Scientist: The target is a DinB-like domain-containing protein from Bacteroidota.

Target sequence: MEFTLPASLEILERTPAVLSAMLTGLSDNWANGNEGANTWTPKEVIAHLIVCENTNWMPRVRIILSDERNKVFEPIGMDAHFEIAKSNSTDTLLTEFVRLRQKSITELRGFNLSEADFEKSAFHPKIAEVSLGQLIAAWVAHDLSHITQVSRTLAQQYKNEVGPFTEFLKILK

Starting minibinder: DEEEDDEELKALLEELQEAFEKFFKAMGGGGDDGSNQKPMTEEEKELYSAYEKAYRKFKERAKK

Co-folded model of the target and the binder:
Amino acid sequence: MEFTLPASLEILERTPAVLSAMLTGLSDNWANGNEGANTWTPKEVIAHLIVCENTNWMPRVRIILSDERNKVFEPIGMDAHFEIAKSNSTDTLLTEFVRLRQKSITELRGFNLSEADFEKSAFHPKIAEVSLGQLIAAWVAHDLSHITQVSRTLAQQYKNEVGPFTEFLKILK
Amino acid sequence: DEEEDDEELKALLEELQEAFEKFFKAMGGGGDDGSNQKPMTEEEKELYSAYEKAYRKFKERAKK
Repeated sequence: MEFTLPASLEILERTPAVLSAMLTGLSDNWANGNEGANTWTPKEVIAHLIVCENTNWMPRVRIILSDERNKVFEPIGMDAHFEIAKSNSTDTLLTEFVRLRQKSITELRGFNLSEADFEKSAFHPKIAEVSLGQLIAAWVAHDLSHITQVSRTLAQQYKNEVGPFTEFLKILK
Repeated sequence: DEEEDDEELKALLEELQEAFEKFFKAMGGGGDDGSNQKPMTEEEKELYSAYEKAYRKFKERAKK
């Protein structure tokens, strides 16, 4: 499927609603579970998405579209999501993510981007030049990766309850 | 002058790439993609700080 901004926005606009539908009103046994040692809870995933909204996607969009001569992506936030998840309810995190994503999409639309703009780029110290189109496509895949992670984490809470069905349920393996 | 400035900027970019590479390897190759990362160790935090400093040095010089 070829990259377009309208197609990308179809997914980016929906991620907060998908996560809200999955997580709003769940009891603590669902909301605070993880996939095992050194894995995140659904709350930590939402908190990570919040940190990325503030330190990753839109900051990188702005750098690519800026007039700076030598564009290099900023470091992203790394550990901030643990404290954010610990200090806030699931509903507070979801409300904040809804708000931030709306703000991001509004700003992105406000640039009135042309096809030429998606070829503009900035430098990533490991993977070299990244175009605006590649960045937005990666943002879509990242959202879907974390939706998958939340689904997988919730499923893991029943790992010991599904009995013999573990044979057929790859999400639990 | 301009040629000397270009060489300085190239050197800072190489420093930034090296600092990121050390940080990336310490994190097991997953530090920028947001996968299931445990909290950074003190060594990983030091490498992250070195990476952030290299970025700021590059940005200040490139700002010109």

All structures and effects here come from comparing computed predictions, and none is measured.

What does S35F do in the binder's loop?

Colleague: It is predicted to be harmless, with no real gain. Ser35 only grazes the target's Trp40, whereas phenylalanine rests against the target's Ser145 and His146. The binder's Asp6 gains a salt bridge to the target's Arg69, but binder Asn36 loses its hydrogen bond to the Trp40 backbone. These changes may cancel out, and the starting design remains the template.

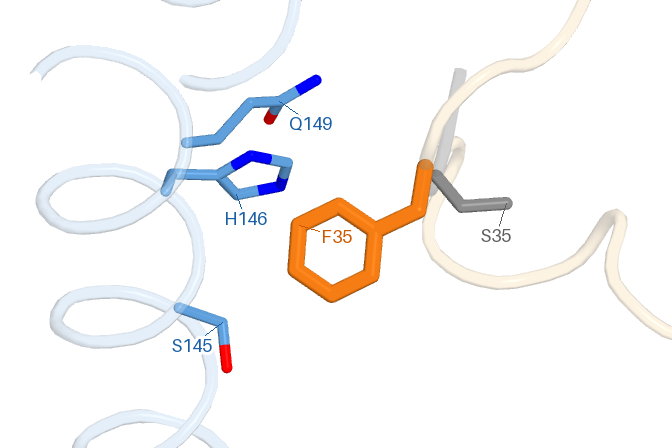
S35F beside the target's Ser145, His146 and Gln149, with the old side chain gray, the new one orange and target residues blue. Throughout, dashed lines are the polar contacts of just the one model drawn; a bond that most other predictions lack is treated as absent in the text.

Scientist: What about Q17G, in the first helix?

Colleague: Predicted affinity decreases. Gln17 lies against the target's Phe123 and Pro125, while glycine hardly reaches Pro125, and the binder's Leu13 loses Phe123 too. Removing the side chain probably leaves a gap, and glycine may also loosen the helix. The edit is dropped.

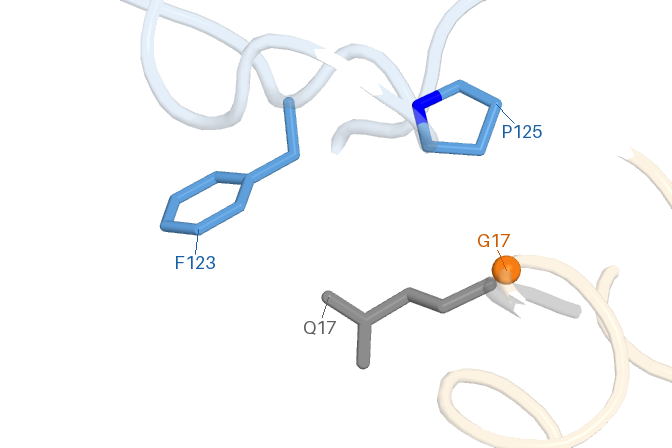
Q17G with the target's Phe123 and Pro125.

Scientist: And E21Y+P39V+K64Q, spread across the first helix, the loop and the tail?

Colleague: This mutant ranks level with the template, which stays. Tyr21 gives up the glutamate's salt bridge to the target's Lys126, and Gln64 makes no lasting contact. Val39 keeps the proline's contact with the target's Phe82 and, having a backbone NH that proline lacks, can form a backbone hydrogen bond with the target's Asn38. Other contacts come and go, so individual gains and losses could be masking each other.

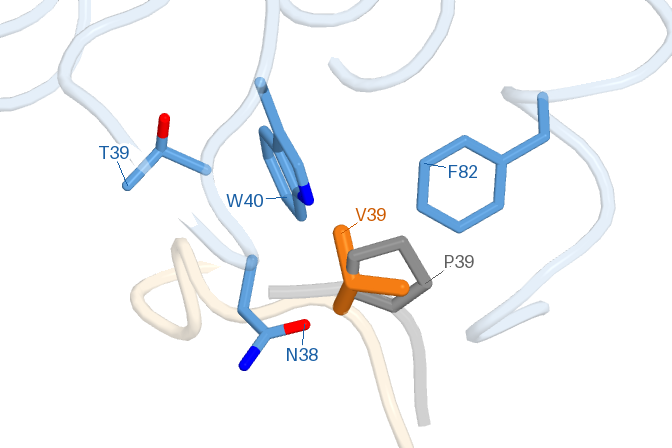
P39V near the target's Asn38, Trp40 and Phe82, with the old binder laid onto the new pose.

Scientist: In the second helix, how does Y51I fare?

Colleague: It ranks worse and is not kept. Tyr51 sits against the target's Pro75, a familiar pairing of an aromatic face with a proline ring. With isoleucine the binder cannot be placed reliably, so it is only an inference that the shorter, branched side chain covers that ring poorly.

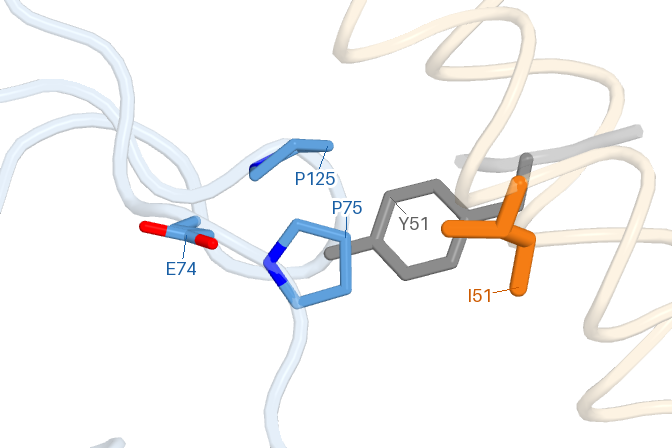
Y51I with the target's Glu74, Pro75 and Pro125.

Scientist: What happens with K59L, further along that helix?

Colleague: Predicted affinity is essentially unchanged. Lys59 only brushes the target's Glu68, and leucine finds no consistent partner, so there seems to be little at stake. The template keeps its lysine.

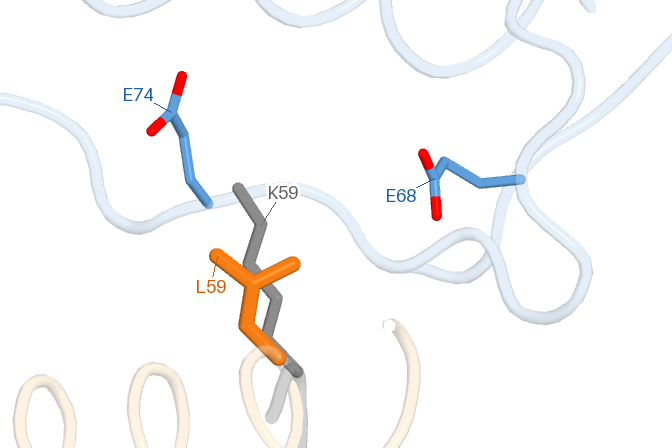
K59L with the target's Glu68 and Glu74.

Scientist: And Y48T, earlier in the same helix?

Colleague: It is predicted to be very harmful. Tyr48 lies against the target's Pro75 and Met78 and hydrogen-bonds to the backbone of the target's Ile76. Threonine also has a hydroxyl, but is probably too short to do either job. The mutant's placement is too uncertain to confirm that, and the tyrosine stays.

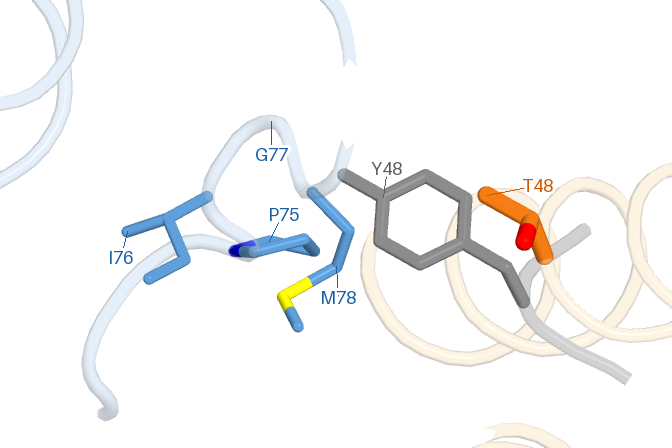
Y48T with the target's Pro75, Ile76 and Met78.

Scientist: Back in the loop, what does D33L do?

Colleague: The modelled interaction gets stronger. Asp33 makes only glancing contact with the target's His142 and His146. Leucine settles against the target's Trp57 and His142, and its backbone hydrogen-bonds to His142. A nonpolar side chain probably suits these ring faces better than a carboxylate, which is costly to strip of water. This mutant becomes the template.

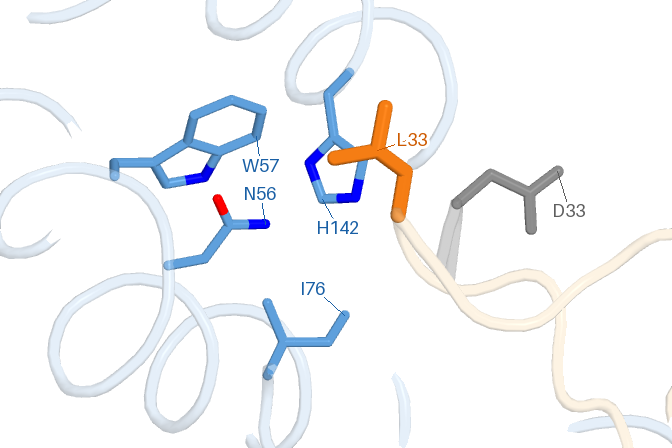
D33L with the target's Asn56, Trp57, Ile76 and His142.

Scientist: What about K64R, at the very end of the binder?

Colleague: It makes no appreciable difference to the ranking. Lys64 scarcely meets the target's Arg69, and arginine holds no stable contact, as might be expected of a mobile chain end. The template is unchanged.

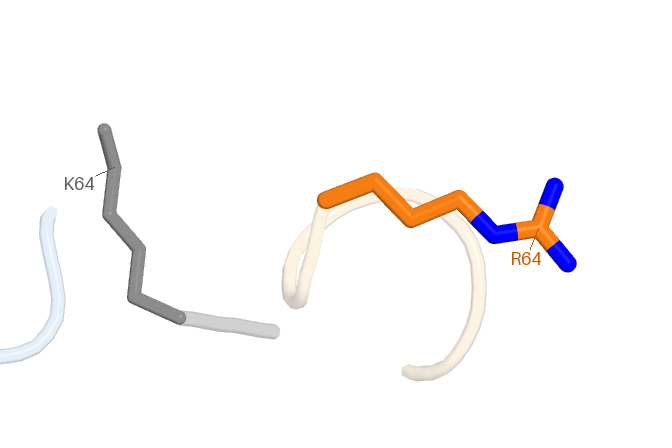
K64R, with the old binder laid onto the new pose and no target residue close enough to draw.

Scientist: How does Y51H compare with the template?

Colleague: It is predicted to bind worse. Histidine still meets the target's Pro75, and the binder's Glu52 now does too, but binder Tyr48 loses that contact. Taken with the isoleucine result, this suggests that position 51 favors a large aromatic ring, so tyrosine stays.

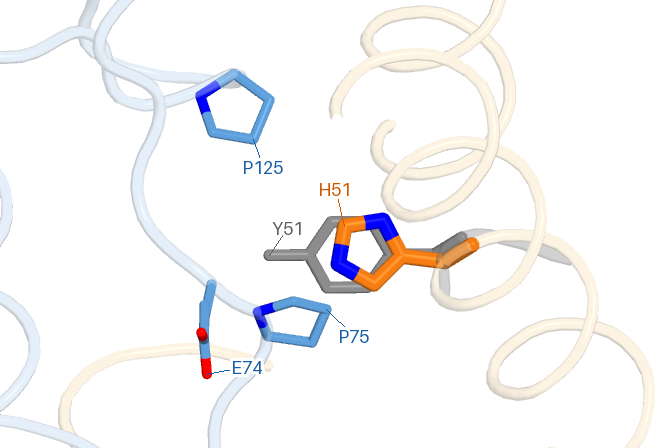
Y51H with the target's Glu74, Pro75 and Pro125.

Scientist: And L13K, in the first helix?

Colleague: It is predicted to be helpful, and joins the template. Leucine and lysine both lean on the target's Phe123, so the contacts don't explain the gain. Lysine's hydrocarbon stem can stand in for leucine, and its charge might suit the target's nearby Glu129, but no salt bridge is seen in this mutant.

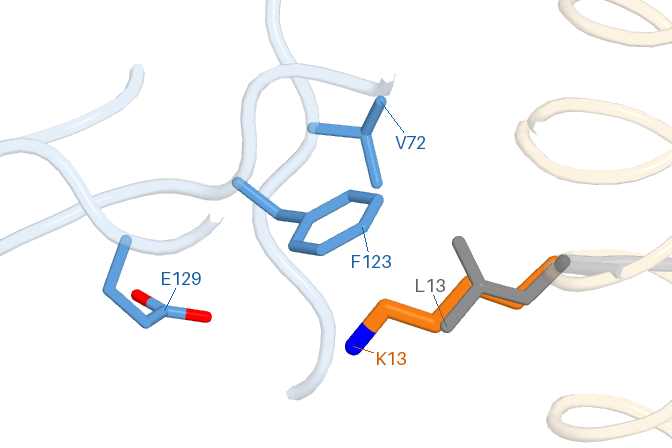
L13K with the target's Val72, Phe123 and Glu129.

Scientist: What comes of D32N+S35R+K64I?

Colleague: Predicted affinity decreases sharply. Asp32 has a salt bridge to the target's Arg60 and a hydrogen bond to its His124, and neutral asparagine keeps neither. Arg35 replaces the serine's backbone hydrogen bond to the target's Gln149 with a salt bridge to the target's Glu35, but comes close to the like-charged target Arg152. Ile64 loses a backbone hydrogen bond that Lys64 makes to the target's Arg69 in this template. The binder's Leu33 also leaves both its partners. Losing the acid is a plausible cause, but the edits can't be separated, and none is kept.

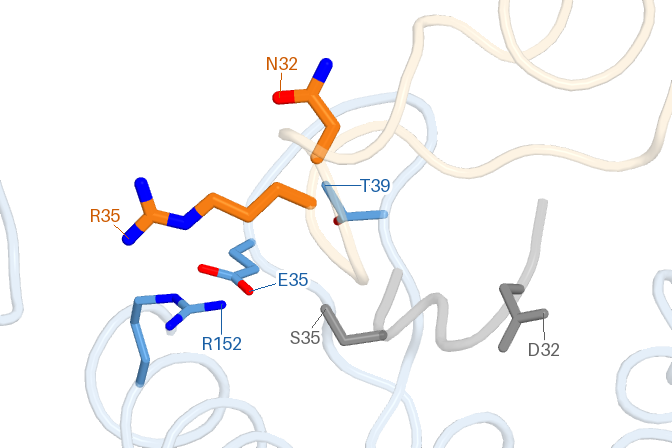
S35R and D32N, with the old binder laid onto the new pose and the target's Glu35, Thr39 and Arg152 drawn.

Scientist: And F20R+Q37Y+Y55L, with edits in both helices and the loop?

Colleague: That ranks far worse and is discarded. In the template, Phe20 covers the target's His124, Pro125 and Lys126, the Gln37 backbone hydrogen-bonds to the target's Trp40, and Tyr55 spans the target's Val72 through Pro75. The mutant has no trustworthy placement from which to read new contacts. Losing both aromatic rings from the helices could be responsible, as could the bulkier residue in the loop.

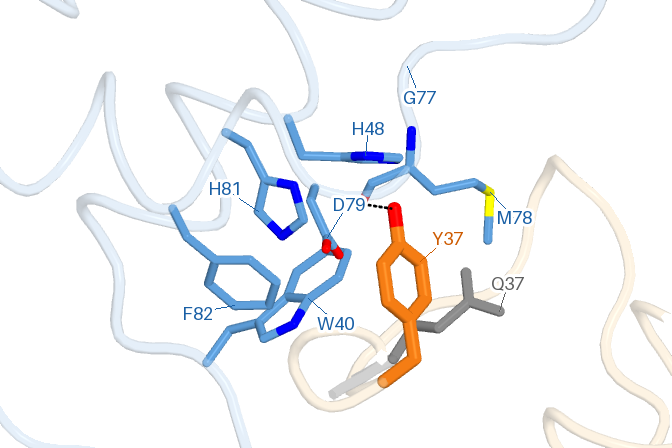
Q37Y amid the target's Trp40, Met78, Asp79 and Phe82.

Scientist: What does F20Y do on its own?

Colleague: The modelled interaction gets weaker, so the template stands. Tyrosine touches the same target residues as phenylalanine: His124, Pro125 and Lys126. The added hydroxyl may be awkward to accommodate in this template, but the contacts offer no explanation.

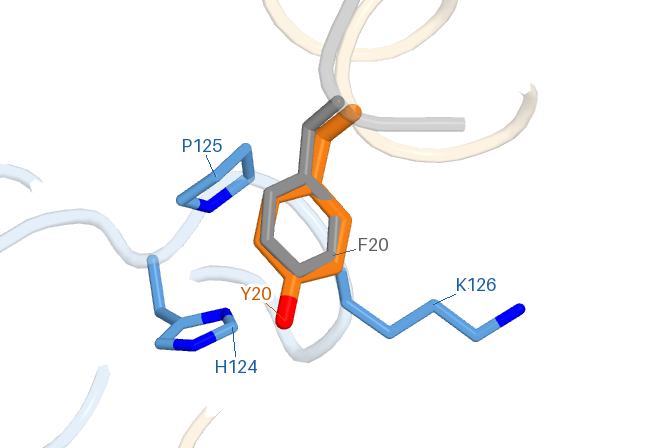
F20Y with the target's His124, Pro125 and Lys126.

Scientist: How about E21N+Y55D+F58I, across the two helices?

Colleague: The combination is predicted to be very harmful. Asn21 reduces the salt bridge with the target's Lys126 to a hydrogen bond. Of the tyrosine's partners on the target, Asp55 retains only Pro75, and it brings a negative charge near Glu74. Ile58 keeps the target's Val72 but loses its Asn70. The binder's Lys13 now pairs with the target's Glu129, while several loop contacts disappear. The lost aromatic coverage probably matters, though no edit is tested alone, and all are dropped.

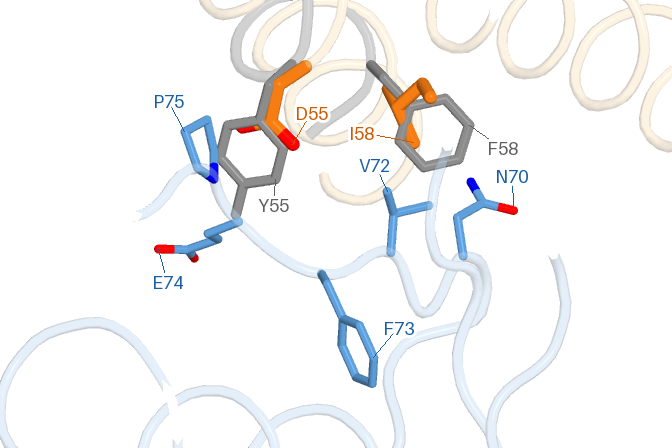
Y55D and F58I with the target's Asn70, Val72, Phe73, Glu74 and Pro75.

Scientist: What does Q17W+N36L+E52L give?

Colleague: It is predicted to bind much worse. Trp17 keeps the target's Pro125 but trades Phe123 for Val72. Leu36 lacks the asparagine's side-chain hydrogen bonds to the target's Gln149 and Trp40 backbone. It lies instead against the target's Met78 and Asp79, bonding to Trp40 and His81 through its own backbone. Leu52 makes fuller contact with the target's Pro75 than glutamate does. Meanwhile, binder Phe20 loses the target's His124, and binder Leu33 loses Trp57 and His142. The new nonpolar contacts seem to come at the expense of existing ones, and the template stays.

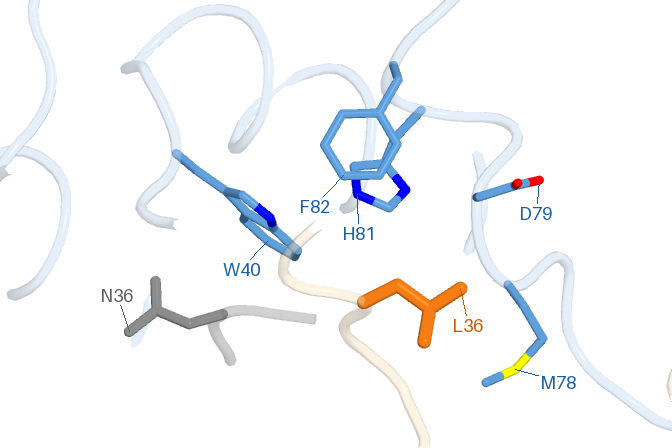
N36L near the target's Trp40, Met78, Asp79 and His81, with the old binder laid onto the new pose.

Scientist: And M40Q, in the loop?

Colleague: It ranks worse, so methionine is retained. Both residues touch the target's Met78 and Asp79 and make a backbone hydrogen bond to Asp79. The contacts don't account for the decline, although a polar amide may be a poorer neighbor for Met78 than a nonpolar side chain.

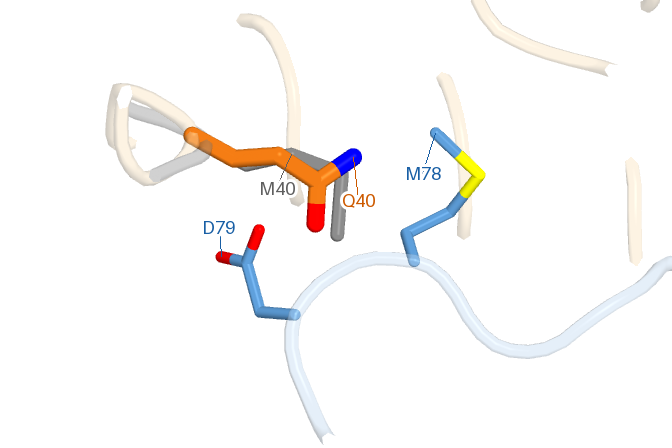
M40Q with the target's Met78 and Asp79.

Scientist: Next door, what does P39L do?

Colleague: Predicted affinity decreases, and the edit is left out. Leucine keeps the proline's contact with the target's Phe82 and adds Asp79. However, the binder's Asn36 shifts from the target's Thr39 toward Met78 and Asp79, and binder Leu33 loses the target's His142. Leucine's bulk may rearrange the loop. Proline need not be essential, since the smaller valine is tolerated in the earlier combination.

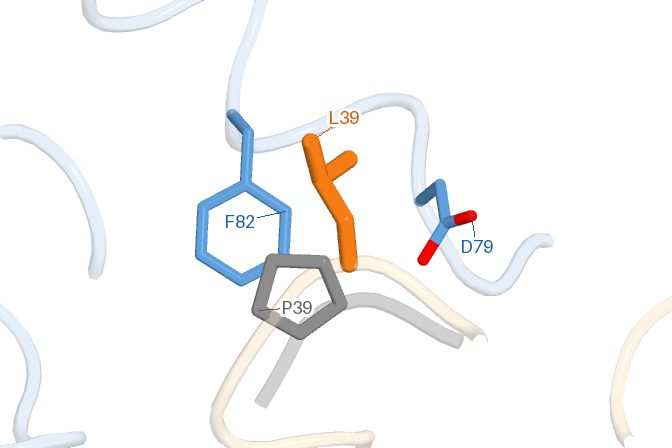
P39L with the target's Asp79 and Phe82.

Scientist: What about D6Y+F20Y+D32E, in the first helix and the loop?

Colleague: This mutant is predicted to bind better and becomes the template. Position 6 has no lasting target contact before or after, and Tyr20 keeps the phenylalanine's partners. Glu32 preserves the salt bridge to the target's Arg60 and the hydrogen bond to its His124, and now also nestles against the target's Ile76 and His124. The binder's Glu52 gains contact with the target's Pro75. Since F20Y alone ranks worse, Glu32 is a likely contributor, but this mutant can't establish that.

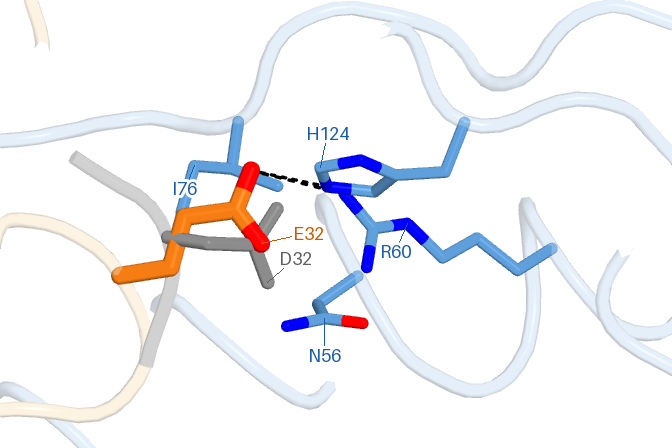
D32E with the target's Asn56, Arg60, Ile76 and His124.

Scientist: What happens with E32D, which restores the aspartate and leaves both new tyrosines?

Colleague: The modelled interaction gets much weaker, so Glu32 stays. Aspartate still engages the target's Arg60 and His124 but no longer reaches Ile76. The binder's Gln37, Lys38 and Tyr51 also lose contacts, while its Asn36 gains some. This isolates position 32 in this template: with the charge unchanged, glutamate's extra methylene probably lets it hold the salt bridge while fitting more snugly.

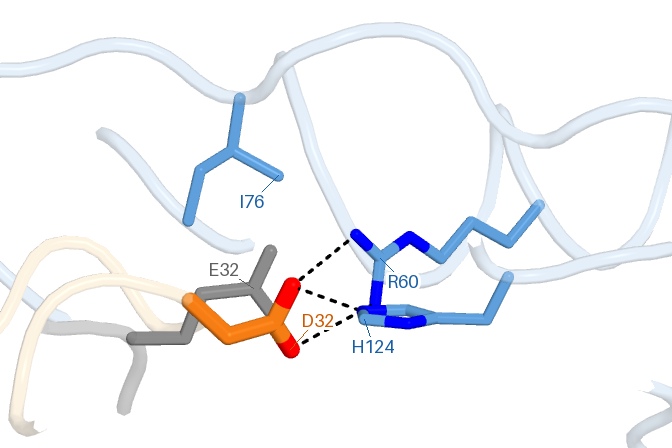
E32D with the target's Arg60, Ile76 and His124.

Scientist: Which design comes out best overall?

Colleague: The one carrying D6Y+L13K+F20Y+D32E+D33L. It ranks far better than the start, and its interface is predicted with confidence.

Final sequence: DEEEDYEELKALKEELQEAYEKFFKAMGGGGELGSNQKPMTEEEKELYSAYEKAYRKFKERAKK

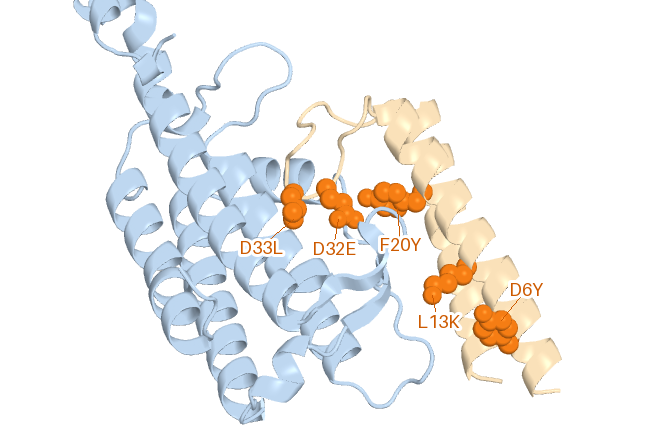
The final complex, with the target pale blue, the binder pale orange and the side chains that differ from the start as orange spheres.

Scientist: So what does this target want from a binder?

Colleague: In the binder's loop, the predictions favor glutamate at 32, reaching the target's Arg60, His124 and Ile76, and leucine at 33 against the target's Trp57 and His142. They also favor keeping binder Pro39 beside the target's Phe82 and binder Met40 beside its Met78.

In the second helix, they favor tyrosines at 48 and 51 and, less certainly because these change only in combinations, aromatic rings at 55 and 58. Together these cover the target from Asn70 to Met78. In the first helix, they favor lysine at 13 and glutamine at 17 against the target's Phe123, and probably an aromatic ring at 20 over its His124 to Lys126. Neither Tyr6 nor Tyr20 has a demonstrated benefit of its own, and the single edits at 59 and 64 make little difference.

The predictions argue against shrinking the second helix's aromatic residues, using glycine at 17 or glutamine at 40, and shortening or probably neutralizing the acid at 32. They also discourage bulky loop edits that gain a contact while dislodging the binder's Leu33.